Biochemist: A phenylalanine sits in a loop just past the N terminus of our target, the regulatory subunit of the Pasteurellaceae RuvABC resolvasome. We start with a 66-residue minibinder.

Target: MGFGPKLALAILSAMSVEQFAYAIEREELSKLTKIPGVGKKTAERLLVELKGKFKGVKQSDFFVESTHIPLSPSIESHSESSSDEAISALIALGYKPAEAEKMVKRVAKPELTSEQVIREALKAAL

Starting binder: GEEEESEEEKEMEEKFKLAFFLLRIEFPGLSPTSAGIKALATFRKLVKSEKIWKRGIKIFLKMLSN

Modelled complex:
Amino acid sequence: MGFGPKLALAILSAMSVEQFAYAIEREELSKLTKIPGVGKKTAERLLVELKGKFKGVKQSDFFVESTHIPLSPSIESHSESSSDEAISALIALGYKPAEAEKMVKRVAKPELTSEQVIREALKAAL
Amino acid sequence: GEEEESEEEKEMEEKFKLAFFLLRIEFPGLSPTSAGIKALATFRKLVKSEKIWKRGIKIFLKMLSN
């Protein structure tokens, strides 16, 4: 229903953000269908869903793509831990689970949000 | 800021920023960190060297630090 990262990558492989925004605003279907994996129906959906969004602020609870949040893919209940979310995010990046856990342990503190923990873990891994 | 390896790095930076921007638009409920993680994961499929991968992480970290 929404646009996943794979579609975004295909678009970016075919054109720049400016070219894509221009094609959307001008409703240039032929340019959009040239994107690998984008047929006429997908191109029409892109036009409907994205027109006007490149003008600035445009938000709505319109992304029903599925549970696309990698930070809590296996949490079944309520539990929320900045460390658990950070570990899941690192695994999504391709780090092994044991490595991700170690990276988070090195930098985790009770007051840090998951975002801060992820940032520090990646910074330390450089 | 300086020009380093230029062409390859510039292309990577543009593609990462583009993916990040599009994901934030498509999924406005995503935090900057979540959008960046998705962009990096997608970008990883394009990256063939560890050097370029670390560049992507640096760009991600810069975008979050502001």

How are its substitutions judged?

Structural biologist: Each variant is compared with the parent, the best design so far. Structures and outcomes alike come from computed models of the interface, not measurements.

Biochemist: What do Glu14→Ser, Thr42→Val and Lys58→Arg do, one in each binder helix?

Structural biologist: The starting binder has no reliable placement, so the old contacts are unknown. The trio is predicted to boost binding and becomes the parent. Ser14 meets target Val17, Arg58 meets target Leu126, and Val42 nestles against target Pro5, Ala8 and Leu9. Replacing a hydroxyl with a methyl plausibly suits that nonpolar patch, though the credit is shared.

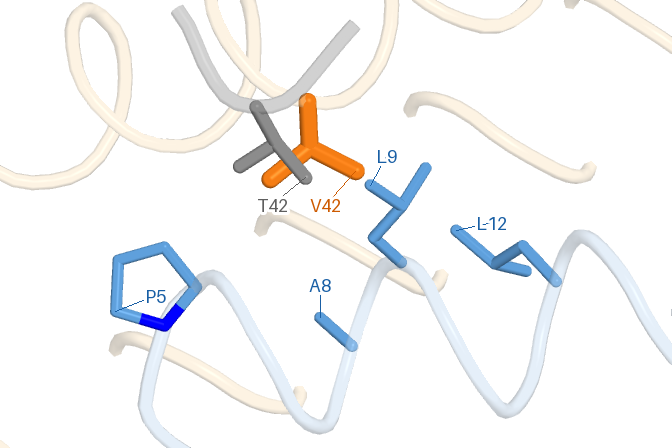
Thr42→Val beside target Pro5, Ala8, Leu9 and Leu12, with the old side chain gray, the new one orange and target residues blue. The close-ups each come from a single predicted structure, whose polar contacts are dashed; the text goes by what most predictions agree on, which may be fewer bonds.

Biochemist: And Leu22→Val, Thr33→Gln and Leu46→Ile?

Structural biologist: Leu22 touches target Ala8 and Leu50, Thr33 target Glu115, and Leu46 target Leu9, Leu12 and Ser13. Predicted binding diminishes sharply, leaving no dependable pose. Valine and isoleucine branch closer to the backbone than leucine and may fit these surfaces poorly.

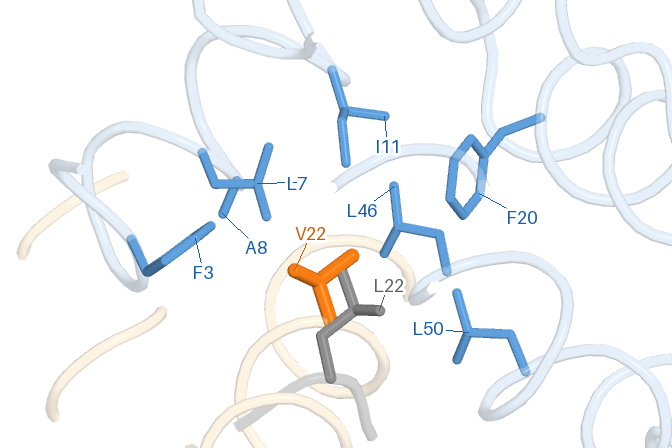
Leu22→Val among target residues including Ala8, Ile11 and Leu50.

Biochemist: What about Leu18→Val, Ala19→Ser, Arg24→His and Glu26→Asp, all in helix 1?

Structural biologist: Leu18 lies against target Leu12, Val17, Phe20 and Phe54, Ala19 grazes target Leu12, and Arg24 has no regular partner. Glu26 touches target Gly2, hydrogen-bonds to the Phe3 backbone and forms a salt bridge with Arg45. This variant is predicted to diminish binding. The binder sits differently, and none of the four keeps a consistent contact, perhaps because valine cannot fill leucine's hydrophobic seat.

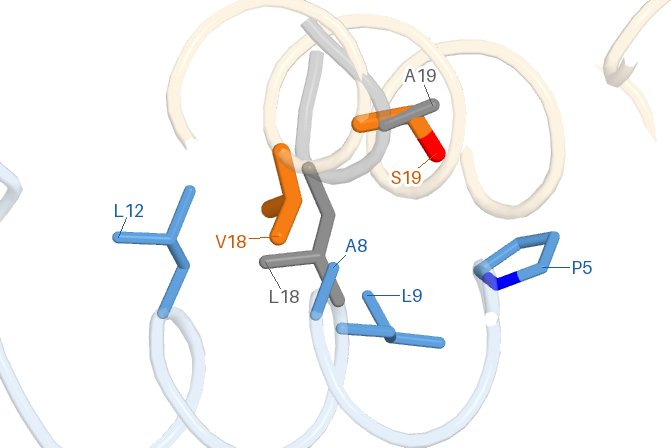
Leu18→Val and Ala19→Ser near target Pro5, Ala8, Leu9 and Leu12, with the old binder overlaid on the new pose.

Biochemist: Suppose we take Glu26→Gly, Phe27→Tyr, Thr33→Val and Ser34→Met.

Structural biologist: Glu26 has those same partners, and loop residue Phe27 rests on target Gly4. Thr33 touches target Glu115, and Ser34 hydrogen-bonds to it. The models predict a boost in binding, so all four carry forward. Gly26 only skims target Gly2 and Phe3, while Tyr27 covers Gly4 and Pro5. Val33 stays against target Glu115, and Met34 brushes it and Ile118. Added nonpolar contact may outweigh the lost polar bonds.

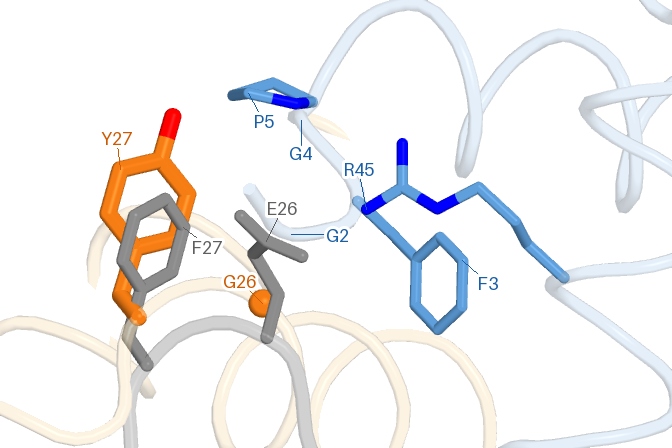
Glu26→Gly and Phe27→Tyr beside target Gly2, Phe3, Gly4, Pro5 and Arg45.

Biochemist: And Asn66→Gln alone?

Structural biologist: Asn66, the binder's C terminus, has no lasting partner. Predicted binding is essentially unchanged, and the parent stays. Gln66 grazes target Thr67 and His68, and Ser14 picks up target Gln59, apparently to little effect.

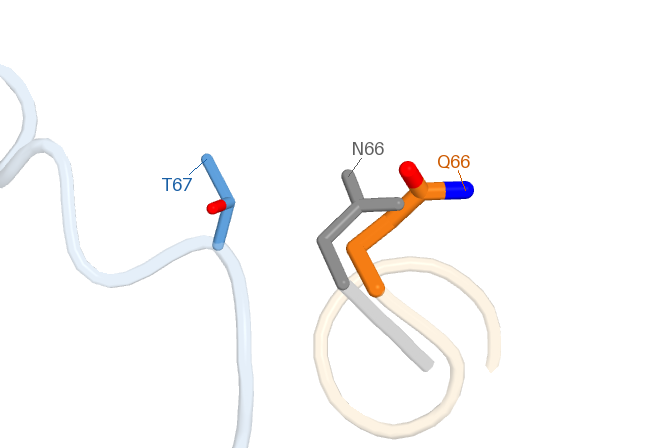
Asn66→Gln near target Thr67.

Biochemist: How do Ser31→His, Val42→Ala and Lys45→Met fare?

Structural biologist: Ser31 hydrogen-bonds to target Glu115, Val42 covers target Pro5, Ala8 and Leu9, and Lys45 leans on that same leucine. Together the changes are expected to diminish binding. His31 touches Glu115 without the bond, Ala42 hardly reaches Leu9, and Met45 loses touch. Leu61 gains target Leu122, but Tyr27 loses target Pro5 and Trp53 no longer rests against target Tyr95. Thinner packing is a likely cause.

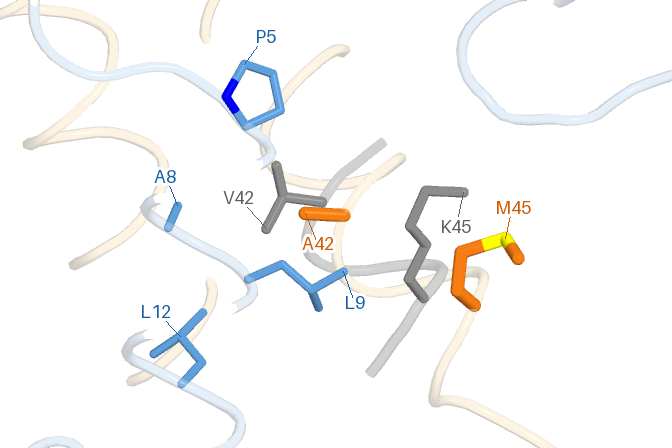
Val42→Ala and Lys45→Met facing target Pro5, Ala8, Leu9 and Leu12.

Biochemist: What of Ser14→Thr, Val33→His and Arg44→Leu?

Structural biologist: Ser14 contacts target Val17, Val33 contacts target Glu115, and Arg44 brushes target Leu93 and Tyr95. Binding is predicted to diminish greatly, with no credible placement. Extra bulk at 14 or 33 could crowd the interface, but these changes cannot be separated.

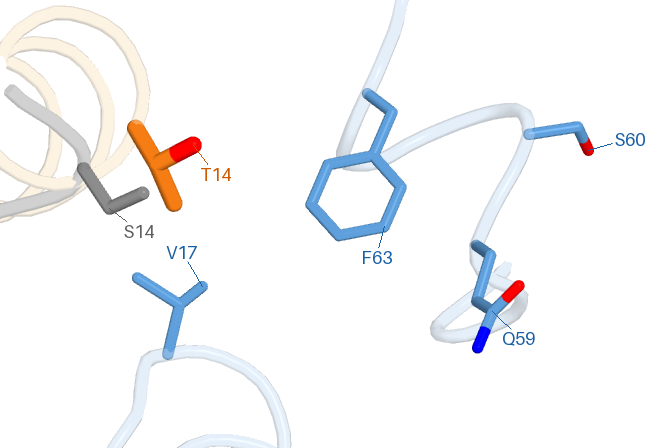
Ser14→Thr near target Val17, Gln59, Ser60 and Phe63.

Biochemist: And Phe21→Met with Arg58→Tyr?

Structural biologist: Phe21 touches target Leu50, Lys53, Phe54 and Glu65, and Arg58 lies on target Leu126. This pair is predicted to boost binding and is kept. Met21 settles against target Phe54 and Phe62, while Tyr58 retains Leu126. Flexible methionine may fit better between aromatic rings, and tyrosine offers the leucine a broad, uncharged face. Either could be responsible.

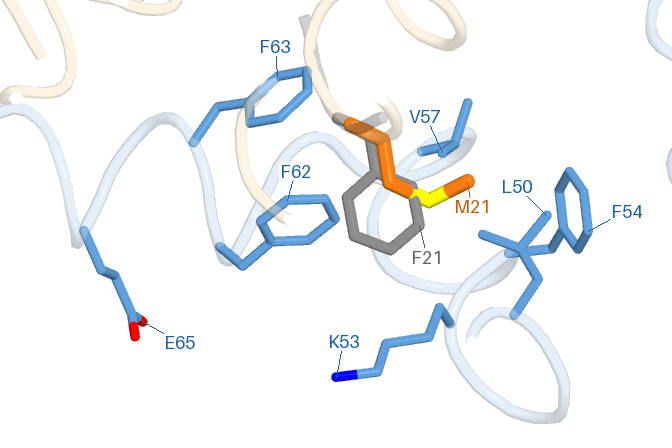
Phe21→Met among target residues including Leu50, Phe54 and Phe62.

Biochemist: What does a single methyl do in Gly26→Ala?

Structural biologist: Gly26 lightly contacts target Met1, Gly2 and Phe3. Alanine diminishes predicted binding. It presses on target Phe3, and Arg44 gains a hydrogen bond to the target Leu93 backbone, but Leu22 loses target Leu50. I infer that a side chain here nudges helix 1 out of its best seating.

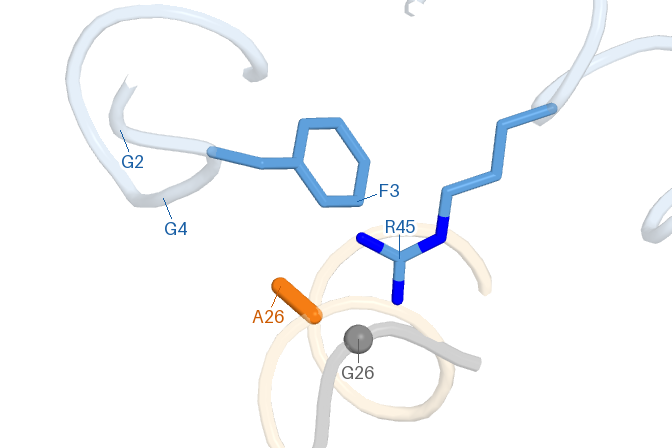
Gly26→Ala beside target Gly2, Phe3, Gly4 and Arg45.

Biochemist: How about Val33→Arg and Lys54→Ile?

Structural biologist: Val33 sits against target Glu115, and Lys54 against target Leu126. The prediction is severely diminished binding, without a settled pose. Arginine might seem a natural partner for glutamate, but like glutamine and histidine it may be too large here. None of the three appears alone, so that remains tentative.

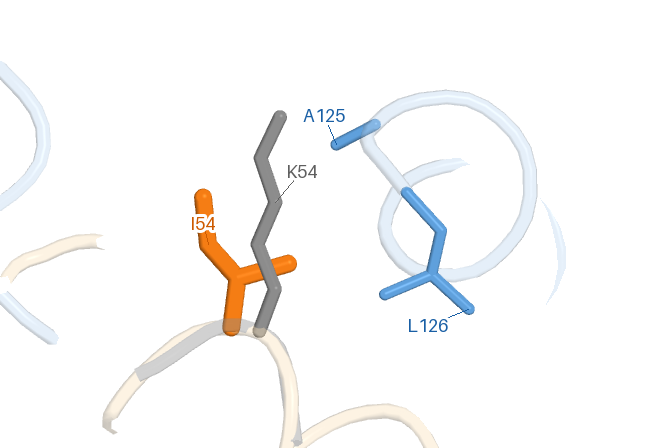
Lys54→Ile near target Ala125 and Leu126, with the variant overlaid on the parent's pose.

Biochemist: Take Phe20→Tyr, Ile25→Val, Pro32→Arg and Leu61→Pro.

Structural biologist: Phe20 and Pro32 lack regular target partners. Ile25 touches target Phe3 and Glu49, and Leu61 touches target Arg119 and Lys123. Modelled binding diminishes steeply, and the placement becomes uncertain. Proline probably disrupts helix 3, since it cannot donate a backbone hydrogen bond, and valine offers Phe3 less surface.

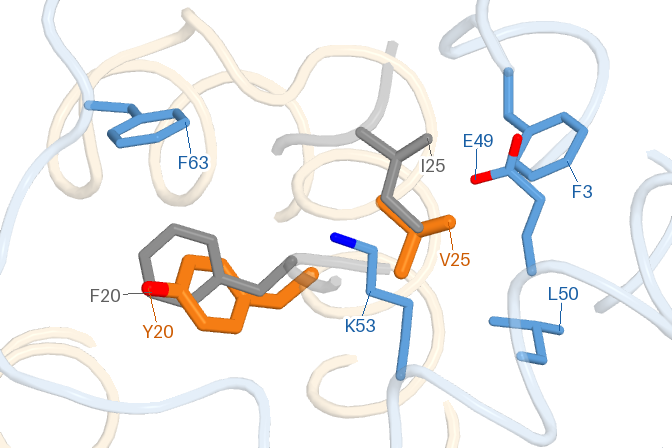
Ile25→Val and Phe20→Tyr with target Phe3, Glu49, Leu50, Lys53 and Phe63.

Biochemist: What happens with Val42→Arg, Trp53→Gln, Leu61→Lys and Met63→Leu?

Structural biologist: Val42 and Leu61 have the partners I described. Trp53 lies against target Leu93 and Tyr95, hydrogen-bonding to the tyrosine, and Met63 meets target Phe63. These are predicted to diminish binding drastically, and no trustworthy pose emerges. Arg42 would bring a long, charged chain to a nonpolar patch, Gln53 gives up a large ring, and Lys61 would face two positive residues.

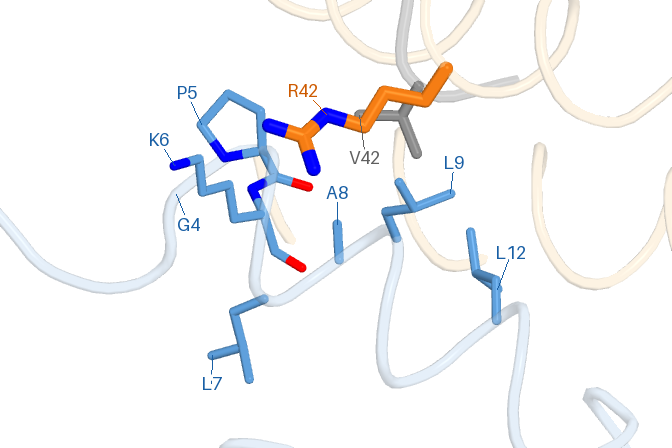
Val42→Arg near target Pro5, Ala8, Leu9 and Leu12, with the variant overlaid on the parent's pose.

Biochemist: And Leu18→Met, Met21→Ile, Ile57→Asp and Tyr58→Phe?

Structural biologist: Leu18 occupies its hydrophobic cluster, and Met21 touches target Phe54 and Phe62. Ile57 contacts target Leu122 and Leu126, sharing the latter with Tyr58. Again predicted binding is greatly diminished, with no firm placement. Aspartate against two leucines is my main suspect, because burying a charge is costly.

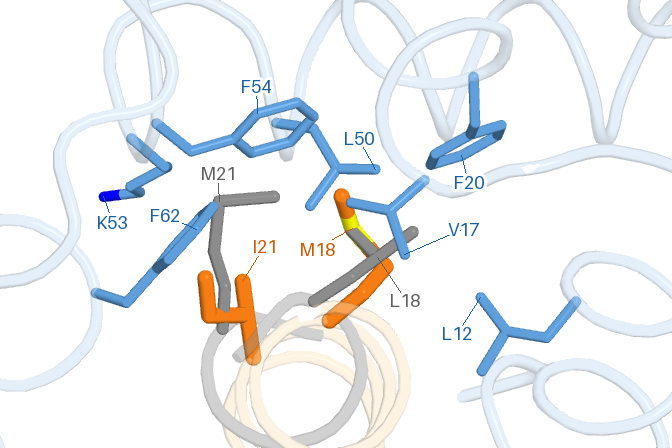
Leu18→Met and Met21→Ile among target residues including Leu12, Phe20, Phe54 and Phe62.

Biochemist: What about Lys15→Gln, Leu22→Phe, Ile37→Leu and Lys45→Glu?

Structural biologist: Lys15 lies along target Leu12 and Val17, hydrogen-bonding to the Leu12 backbone. Leu22 meets target Ala8, Ile11 and Leu50, Ile37 meets target Leu93 and Ile118, and Lys45 meets target Leu9. The set is expected to diminish binding heavily, leaving the pose unresolved. Phenylalanine may overfill a space that valine would underfill, and glutamine may not reach lysine's backbone partner.

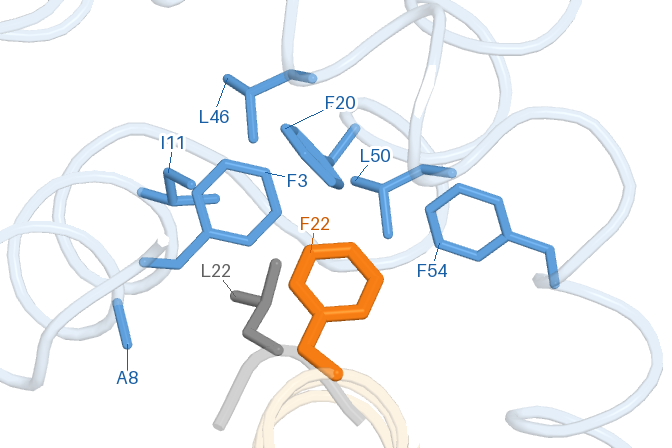
Leu22→Phe near target Phe3, Ala8, Ile11 and Leu50, with the variant overlaid on the parent's pose.

Biochemist: And Phe20→Val, Gly26→Val, Ala41→Met and Arg44→Trp?

Structural biologist: Phe20 has no consistent partner, and Gly26 skims the target's N terminus. Ala41 grazes target Ala92 and Leu93, and Arg44 grazes that leucine too. Predicted binding diminishes dramatically, and the binder finds no convincing position. Three substitutions add bulk where the surfaces already meet, so crowding is plausible, consistent with alanine at 26.

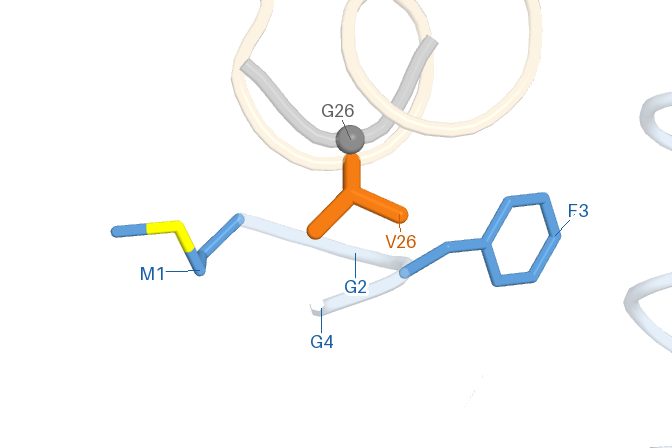
Gly26→Val beside target Met1, Gly2, Phe3 and Gly4, with the variant overlaid on the parent's pose.

Biochemist: What does Asn66→Gln do on the present parent?

Structural biologist: Asn66 still has no stable partner. This time the substitution is predicted to boost binding, and it is kept. Gln66 merely brushes target Thr67, which hardly explains the gain. Since it was neutral earlier, I would not generalize from it.

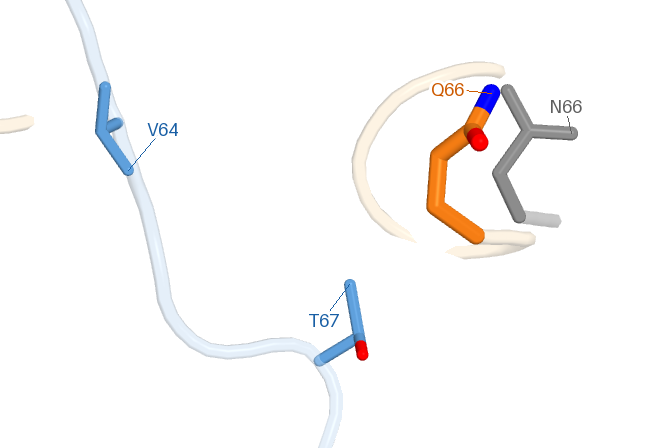
Asn66→Gln near target Val64 and Thr67.

Biochemist: Which design comes out best overall?

Structural biologist: That one, with a confidently modelled interface and predicted binding far above the start. It carries Ser14, Met21, Gly26, Tyr27, Val33, Met34, Val42, Tyr58 and Gln66.

Final binder: GEEEESEEEKEMESKFKLAFMLLRIGYPGLSPVMAGIKALAVFRKLVKSEKIWKRGIYIFLKMLSQ

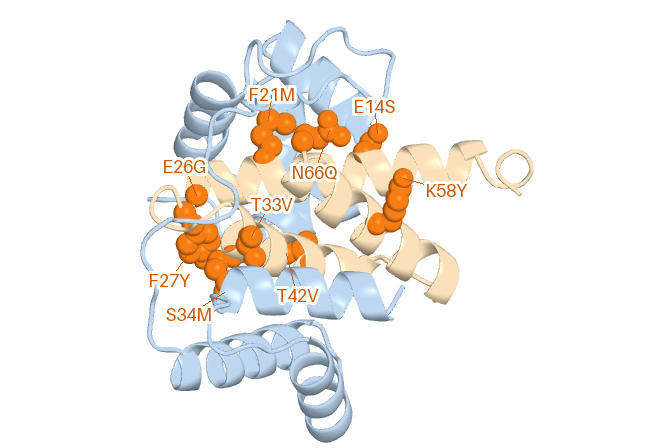
The whole final complex, with the target pale blue, the binder pale orange and side chains that differ from the start as orange spheres.

Biochemist: So what does this target want from a binder?

Structural biologist: The predictions favor well-fitted hydrophobic side chains on two surfaces. On one, binder Leu18, Met21, Leu22 and Ile25 cover target Phe3, Leu12, Phe20, Leu50 and Phe54, while Tyr27, Val42 and Leu46 cover target Pro5, Ala8 and Leu9. On the other, binder Ile37, Trp53, Ile57, Tyr58 and Leu61 meet target Leu93, Ile118, Leu122 and Leu126. Hydrogen bonds from binder Lys15, Ser31 and Trp53 reach the target's Leu12 backbone, Glu115 and Tyr95.

The models also prefer glycine at binder position 26 and compact side chains at 14 and 33. They disfavor resizing the leucines at 18 and 22, charges at 42 or 57, and proline within helix 3. Most of this rests on grouped substitutions, with glycine over alanine at 26 the clearest isolated preference.